The starting design is a 118-residue nanobody that lies across a group of strands and their neighbouring loops on a bacterial DUF7700 domain-containing protein.

Target sequence: MEKQTSSTTKSDPIIIEQAGMRMTVAHRQGVGGTDEGLTFDITTAGSENAGKRILRFDCFYKNPHYHVGPSGGLDAAHKMKEEGVKDSVRWTLTQLKTRFPSMVKEAGYEEIAERIDQQAIADQLTRLEPEILAKY

Starting nanobody: QVQLQESGGGLVQPGGSLRLSCAASGSTDNILLMGWYRQVPGKERELVATIYRRRPMNFADSARGRFTISRGNAKNTVYLQMNNLKPEDTAVYYCWSFTFGDDSYETWGQGTQVTVSS

Modelled complex:
């Protein structure tokens, strides 16, 4: 059985806050001992429900995957390679730039989804993309 | 689990200063951010300032230029230096931390009252 060991954050995080959410992008290493890559973590923020997972894209080199919805229960990871994803980071950026509100709604956070400004998020991620890719 | 303990609140005159302190204990190795929020009764908590390592990250517009966030010498201790205090700064101030790793979660302290009275 391969358990995930303590991972560490390799670089300064990029943090975006909007609509009661926090998007955190950072390079993680030591995942399961040997894996690493960018995590795009989208959580609720700034309230008593803060820190709950909405979406999480673990763009790891060996096992890239993502999660939709709160952790626990029936939250199976979606394996990016099985879905045909070749470039996990660029694919993740495309999802966040083009269908972010619908993913947040799928995650069960419809009120948050309704407050998202998709164009503003897409513009912000486009401006940050060189920095995001440099952390990879 | 992370536990947060605030101190340093109190009563101060307009134009005065206070320094809030927060110490984190418990499972602190994966704390990514620490910071401060405040809450006026009947309103939602609002961000005041956050810090990553020794680098301040975000400030509320109302705090910018008047408040400074910093790390202490002790691991996982943060301070909020509040200068030129105004009556609208009256609130309960909560220390806050964000753990980022295999799981992500936020932790809140119990709060410390800051009262700026004319």
């Amino acid at each position: 059985m391969e358990k995930q060991t303590s991972s560490t954050t390799k670089s300064d995080p990029i943090i975006i806050e909007q609509a009661g959410m926090r998007m955190t992008v950072a390079h993680r290493q030591g995942v399961g001992g040997t894996d690493e890559g960018l995590t795009f973590d989208i959580t609720t923020a700034g309230s008593e429900n803060a820190g709950k997972r909405i979406l999480r894209f673990d763009c790891f080199y060996k096992n890239p995957h993502y999660h939709v919805g709160p952790s626990g229960g029936l939250d199976a990871a979606h394996k990016m390679k099985e879905e045909g994803v070749k470039d996990s980071v660029r694919w993740t950026l495309t999802q966040l730039k083009t269908r972010f509100p619908s993913m947040v709604k799928e995650a069960g956070y419809e009120e948050i989804a309704e407050r998202i400004d998709q164009q503003a998020i897409a513009d912000q991620l486009t401006r940050l993309e060189p920095e995001i890719l440099a952390k990879y | 689990q992370v536990q947060l303990q605030e101190s340093g609140g109190g009563l101060v005159q307009p134009g005065g200063s206070l320094r809030l302190s927060c110490a984190a204990s418990g499972s602190t190795d994966n704390i990514l951010l620490m910071g401060w929020y405040r809450q006026v009764p009947g309103k939602e908590r609002e961000l005041v300032a956050t810090i990553y390592r020794r680098r301040p990250m975000n400030f509320a517009d109302s705090a910018r230029g008047r408040f400074t966030i910093s790390r202490g010498n002790a691991k996982n201790t943060v301070y909020l230096q509040m200068n030129n205090l105004k009556p609208e700064d009256t609130a309960v101030y909560y220390c806050w931390s964000f753990t980022f790793g295999d799981d992500s979660y936020e932790t809140w302290g119990q709060g410390t009252q800051v009262t700026v009275s004319s």

All structures and binding outcomes described here are computed predictions, not measurements. Residues are numbered sequentially along each chain, not by an antibody scheme.

The nanobody's third binding loop, CDR3, covers the strands, meeting target Arg22, Arg28, Asp41 and Arg56. CDR1 and CDR2 rest against the target loop containing Asp12 and Pro13, while the framework reaches target Arg22 and Gly46.

## Round 1

CDR3 receives tryptophan in place of Phe98, which lies against target Arg22, and tyrosine in place of Ser104, which hydrogen-bonds to target Asp41 and Arg56. The variant scores far below the starting design and cannot be placed reliably on the target. Both side chains are larger, so crowding is plausible, though either could be responsible.

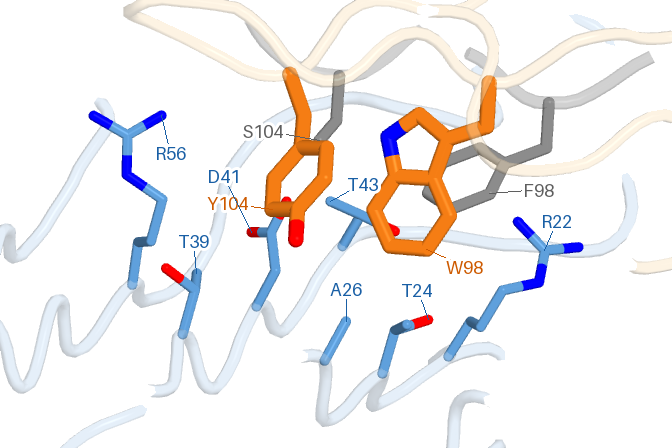
Trp98 and Tyr104 near target Arg22, Asp41 and Arg56, with old side chains gray, new ones orange and target residues blue. Dashes in these pictures mark polar contacts in a single prediction; the text counts only contacts that most of the models share.

## Round 2

Valine goes in place of Tyr52, which touches target Asp12 and Pro13 and hydrogen-bonds to the Ser11 backbone. Alanine goes in place of Asp102, which forms a salt bridge with target Arg28 and a hydrogen bond with Ser7. This pair scores below the start. Val52 preserves the packing, but the polar bonds at both positions disappear, which probably explains the decline.

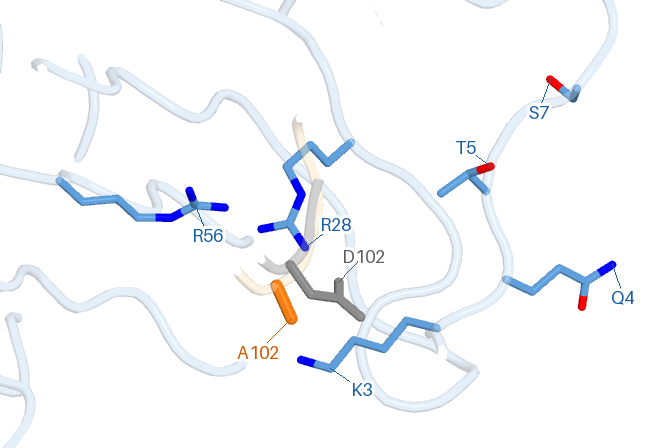
Alanine in place of Asp102, near target Ser7, Arg28 and Arg56.

## Round 3

This round puts asparagine in place of Phe98, beside target Arg22, and arginine in place of Gly101, whose backbone hydrogen-bonds to target Arg56. The result scores far below the start, with no dependable binding arrangement. Losing the aromatic ring may be costly, as may bringing a positive charge toward the target's arginines.

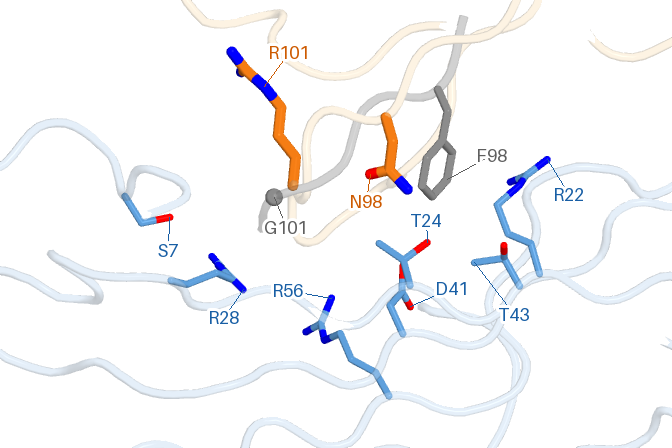
Asn98 and Arg101 near target Arg22, Arg28 and Arg56.

## Round 4

Tyrosine is tried in place of Phe98, and aspartate in place of Glu106. Both old residues meet target Arg22, the glutamate through a salt bridge while also touching target Ala50 and Gly51. Scoring above the start, this becomes the best design so far.

Tyr98 adds packing against target Thr24 and a hydrogen bond to Asp41, and the shorter Asp106 keeps the glutamate's contacts. In the framework, Tyr37 gains a hydrogen bond to target Glu17, and Arg45 a backbone bond to target Gly46. Together the substitutions appear to add polar bonds without sacrificing the ring or the charge.

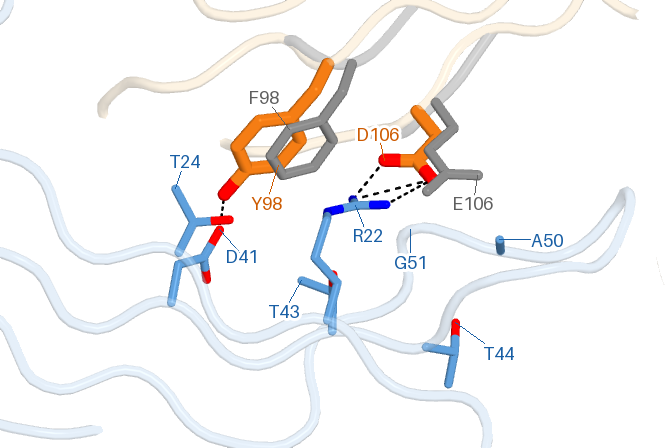
Tyr98 and Asp106 among target Arg22, Thr24, Asp41, Ala50 and Gly51.

## Round 5

The updated design takes arginine in place of Asn30, which has no lasting target contact, and leucine in place of Tyr52, which rests on target Asp12 and Pro13. It scores below the best design so far. Arg30 only grazes target Ser7, and Leu52 retains just Pro13. Contacts form elsewhere, but reduced packing and the loss of the new framework bonds may outweigh them.

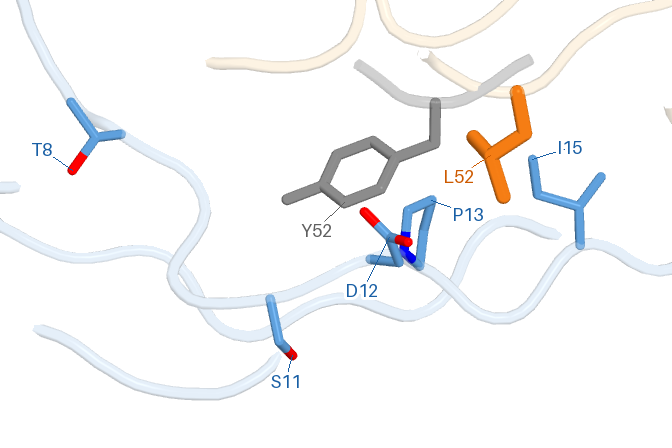
Leucine in place of Tyr52, beside target Asp12 and Pro13.

## Round 6

Alanine in place of Trp96 changes a residue lying against target Arg22, and threonine in place of Phe100 changes one covering target Ala26, Arg28 and Thr39. The variant scores far below the best design so far, and its position on the target is uncertain. Removing both rings probably strips too much packing surface from CDR3.

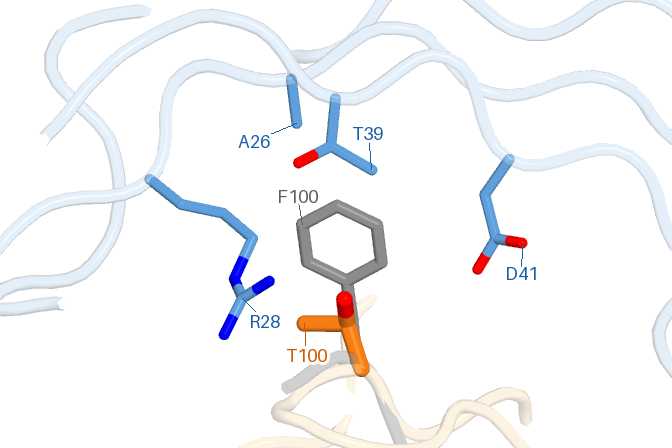
Threonine in place of Phe100, near target Ala26, Arg28 and Thr39.

## Round 7

Next come tyrosine in place of Phe100, over that same patch, and serine in place of Asp102, the salt-bridge partner of target Arg28. The pair scores below the best design so far. Tyr100 keeps the ring's contacts and adds target Asp41, while Ser102 makes a backbone hydrogen bond to target Arg56. As in round 2, the missing salt bridge is a likely cost, though it is not tested alone.

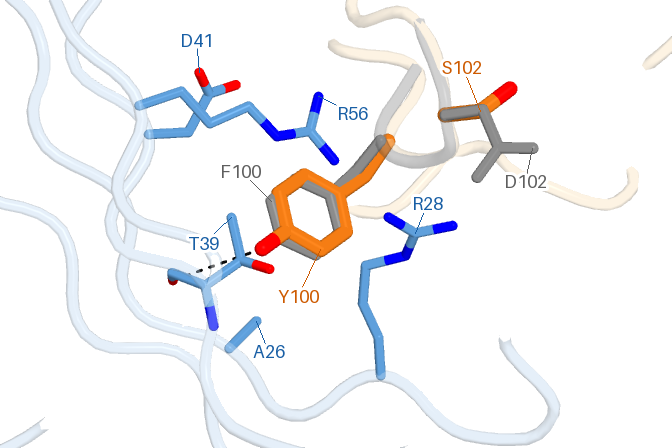
Tyr100 and Ser102 near target Arg28, Asp41 and Arg56.

## Round 8

CDR2 receives isoleucine in place of Met57, which touches target Pro13, and glutamine in place of Asn58, which brushes target Ile15. The variant scores about level with the best design so far and is not kept. Ile57 scarcely reaches target Ile15. Gln58 hydrogen-bonds to target Glu17, but the framework bonds to Glu17 and Gly46 vanish, suggesting an even trade.

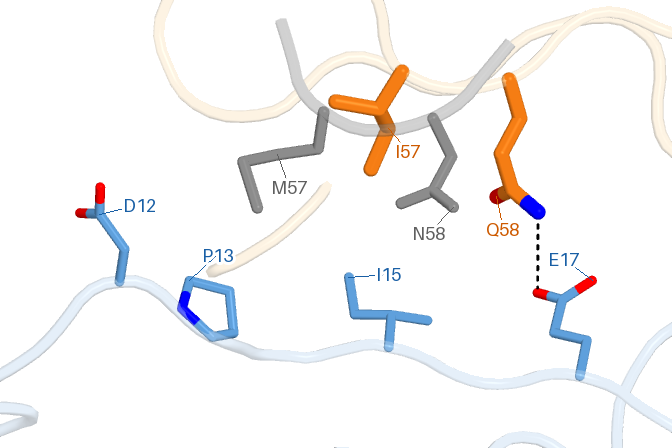
Ile57 and Gln58 beside target Pro13, Ile15 and Glu17.

## Round 9

Isoleucine goes in place of Leu32, against target Pro13, and arginine in place of Tyr105, which skims target Gly51. This design scores below the best so far. Ile32 keeps its partner and adds target Thr9, while Arg105 makes no persistent contact. These contacts do not explain the decline.

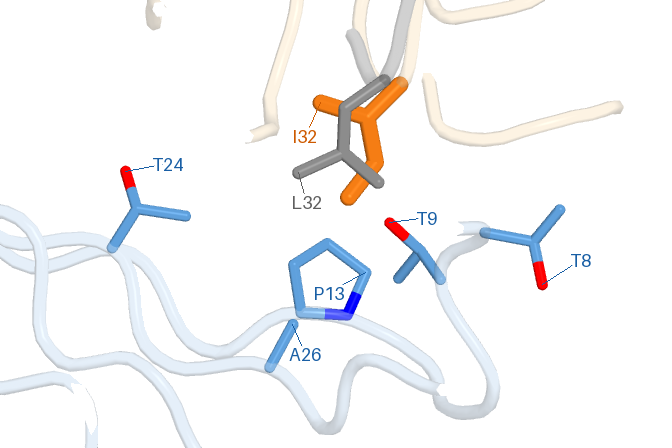
Isoleucine in place of Leu32, near target Thr9 and Pro13.

## Round 10

Glutamine is tried in place of Tyr98, which contacts target Arg22, Thr24 and Asp41, with serine in place of Asp106, which pairs with target Arg22. The result scores far below the best design so far. Gln98 hardly reaches the tyrosine's partners, and Ser106 offers only a hydrogen bond to target Arg22. Polarity alone seems a poor replacement for aromatic packing and a complementary charge.

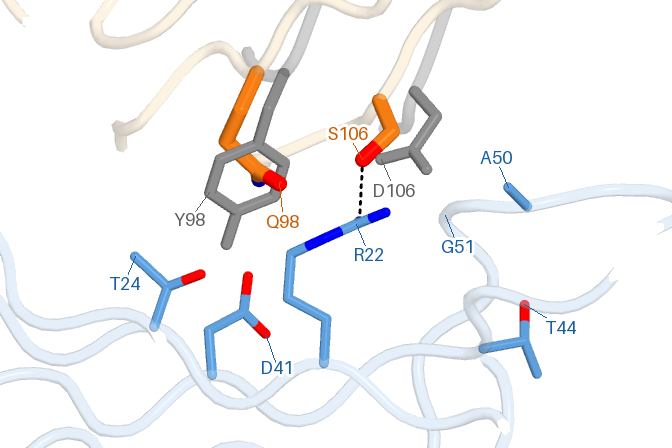
Gln98 and Ser106 near target Arg22, Thr24 and Asp41.

## Round 11

Isoleucine returns in place of Met57, beside target Pro13, now with serine in place of Gly101, whose backbone bonds to target Arg56. The combination scores above the best design so far, and both substitutions are carried forward.

Ile57 nestles against target Asp12, Pro13 and Ile15, and Ser101 keeps the backbone bond. Binder Leu33, Glu44 and Thr50 gain packing too. A closer hydrophobic fit may be the reason, but isoleucine does not fit this way in round 8 and cannot take sole credit.

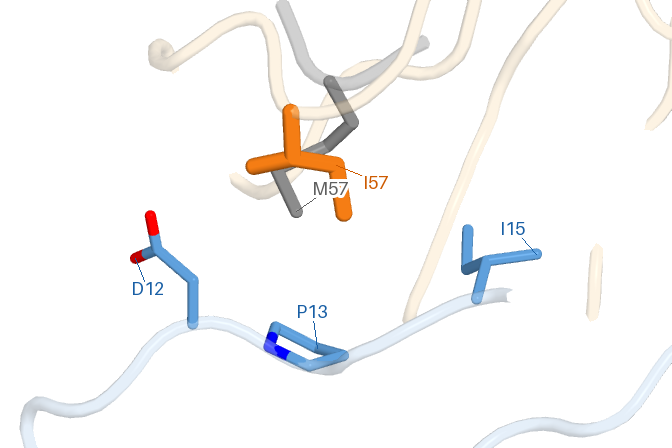
Isoleucine in place of Met57, beside target Asp12, Pro13 and Ile15.

## Round 12

Tyrosine goes in place of Arg55, which forms a salt bridge with target Asp12, and valine in place of Tyr98, which touches target Thr24 and bonds to Asp41. The variant scores far below the best design so far, and no reliable complex emerges. The likely reason is that tyrosine lacks the arginine's charge and valine lacks the reach and hydroxyl of Tyr98.

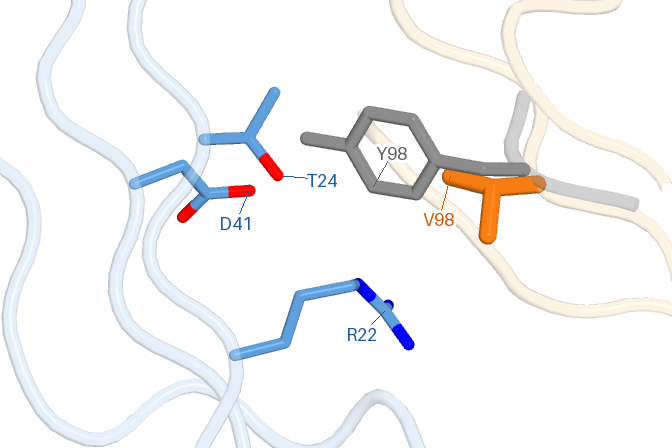
Valine in place of Tyr98, near target Arg22, Thr24 and Asp41.

## Round 13

This round puts isoleucine in place of Leu33, against target Pro13 and Ile15, and asparagine in place of Ser101, backbone-bonded to target Arg56. It scores about the same as the best design so far, which stands. Both new residues keep those contacts, as might be expected of a similar hydrophobic side chain and a bond made through the main chain.

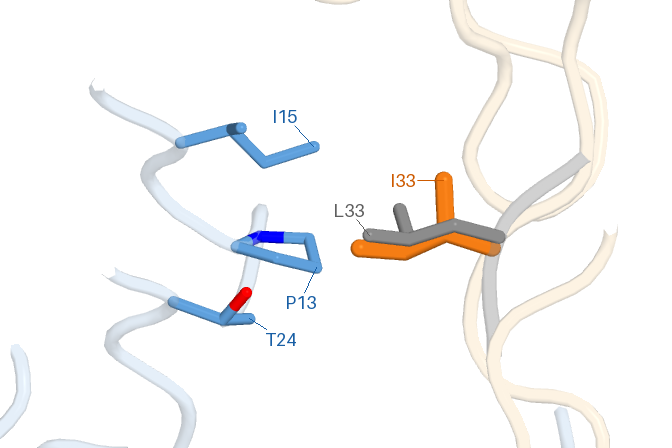
Isoleucine in place of Leu33, beside target Pro13 and Ile15.

## Round 14

CDR3 takes leucine in place of Phe100, over target Ala26, Arg28 and Thr39, and the original glycine in place of Ser101, bonded to target Arg56. The pair scores above the best design so far and replaces it.

Leu100 lies against target Arg28 and Asp41, and the Gly101 backbone bonds to both Arg28 and Arg56, although binder Ser104 loses its bond to the latter. The smaller residues may let the loop settle closer to target Arg28.

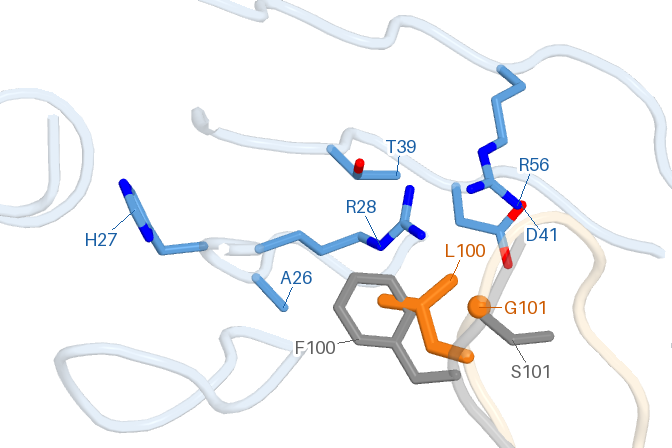
Leu100 and Gly101 near target Arg28, Asp41 and Arg56.

## Round 15

Phenylalanine goes in place of Ile57, against target Asp12 and Ile15, and proline in place of Asp106, which pairs with target Arg22 and touches Ala50 and Gly51. The result scores far below the best design so far. The nanobody shifts, leaving Phe57 with only target Ile15 and Pro106 with only target Gly51. The lost salt bridge, proline's rigidity and the bulkier ring could all contribute.

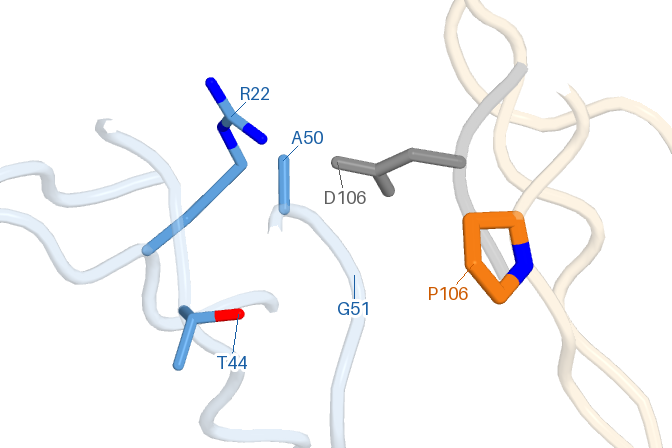
Proline in place of Asp106, near target Arg22, Ala50 and Gly51.

## Round 16

Serine is tried in place of Gly101, backbone-bonded to target Arg28 and Arg56, with glutamate in place of Tyr105, which now has no stable contact. The variant scores on a par with the best design so far and is not adopted. Ser101 keeps both bonds and Glu105 finds no steady partner, so the interface seems little altered.

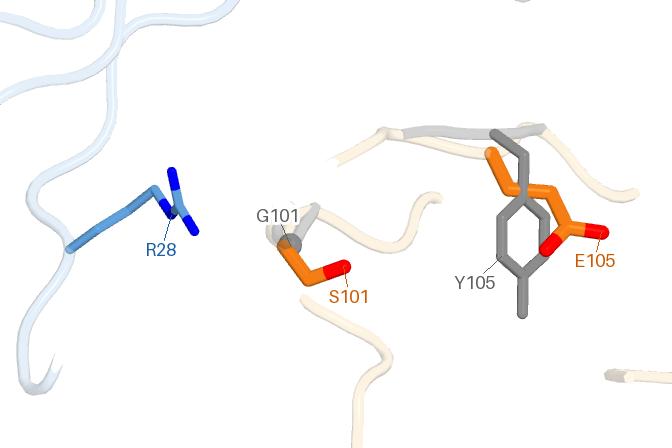
Ser101 and Glu105 shown with target Arg28.

## What the target wants

The best design overall comes from round 14. It scores far above the start, and its interface is predicted with confidence. It carries isoleucine in place of Met57, tyrosine in place of Phe98, leucine in place of Phe100 and aspartate in place of Glu106.

Final nanobody: QVQLQESGGGLVQPGGSLRLSCAASGSTDNILLMGWYRQVPGKERELVATIYRRRPINFADSARGRFTISRGNAKNTVYLQMNNLKPEDTAVYYCWSYTLGDDSYDTWGQGTQVTVSS

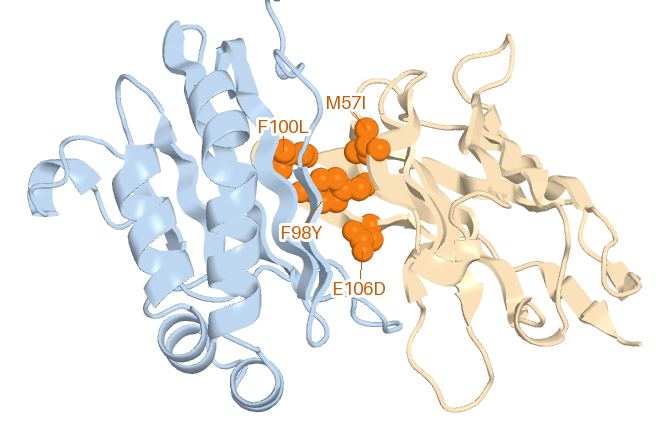
The final complex, with the target pale blue, the binder pale orange and side chains that differ from the start as orange spheres.

Because substitutions come in pairs, preferences at single positions remain inferences. The predictions favor a CDR3 that complements the target's charged strands, with acidic residues at 102 and 106 facing target Arg28 and Arg22. They favor tyrosine at 98, reaching target Asp41, and hydrophobic bulk from Trp96 and Leu100. Position 101 works through its backbone and accepts glycine, serine or asparagine, while the small Ser104 bonds to target Asp41.

Around target Pro13 and Ile15, the modelled interface favors aliphatic residues at binder positions 33 and 57 alongside Tyr52, with Arg55 pairing with target Asp12. Framework Tyr37 and Arg45 add hydrogen bonds. The predictions disfavor removing the salt bridges, replacing the rings at 52, 96 or 98 with smaller side chains and, more tentatively, placing tryptophan at 98, arginine at 101 or tyrosine at 104.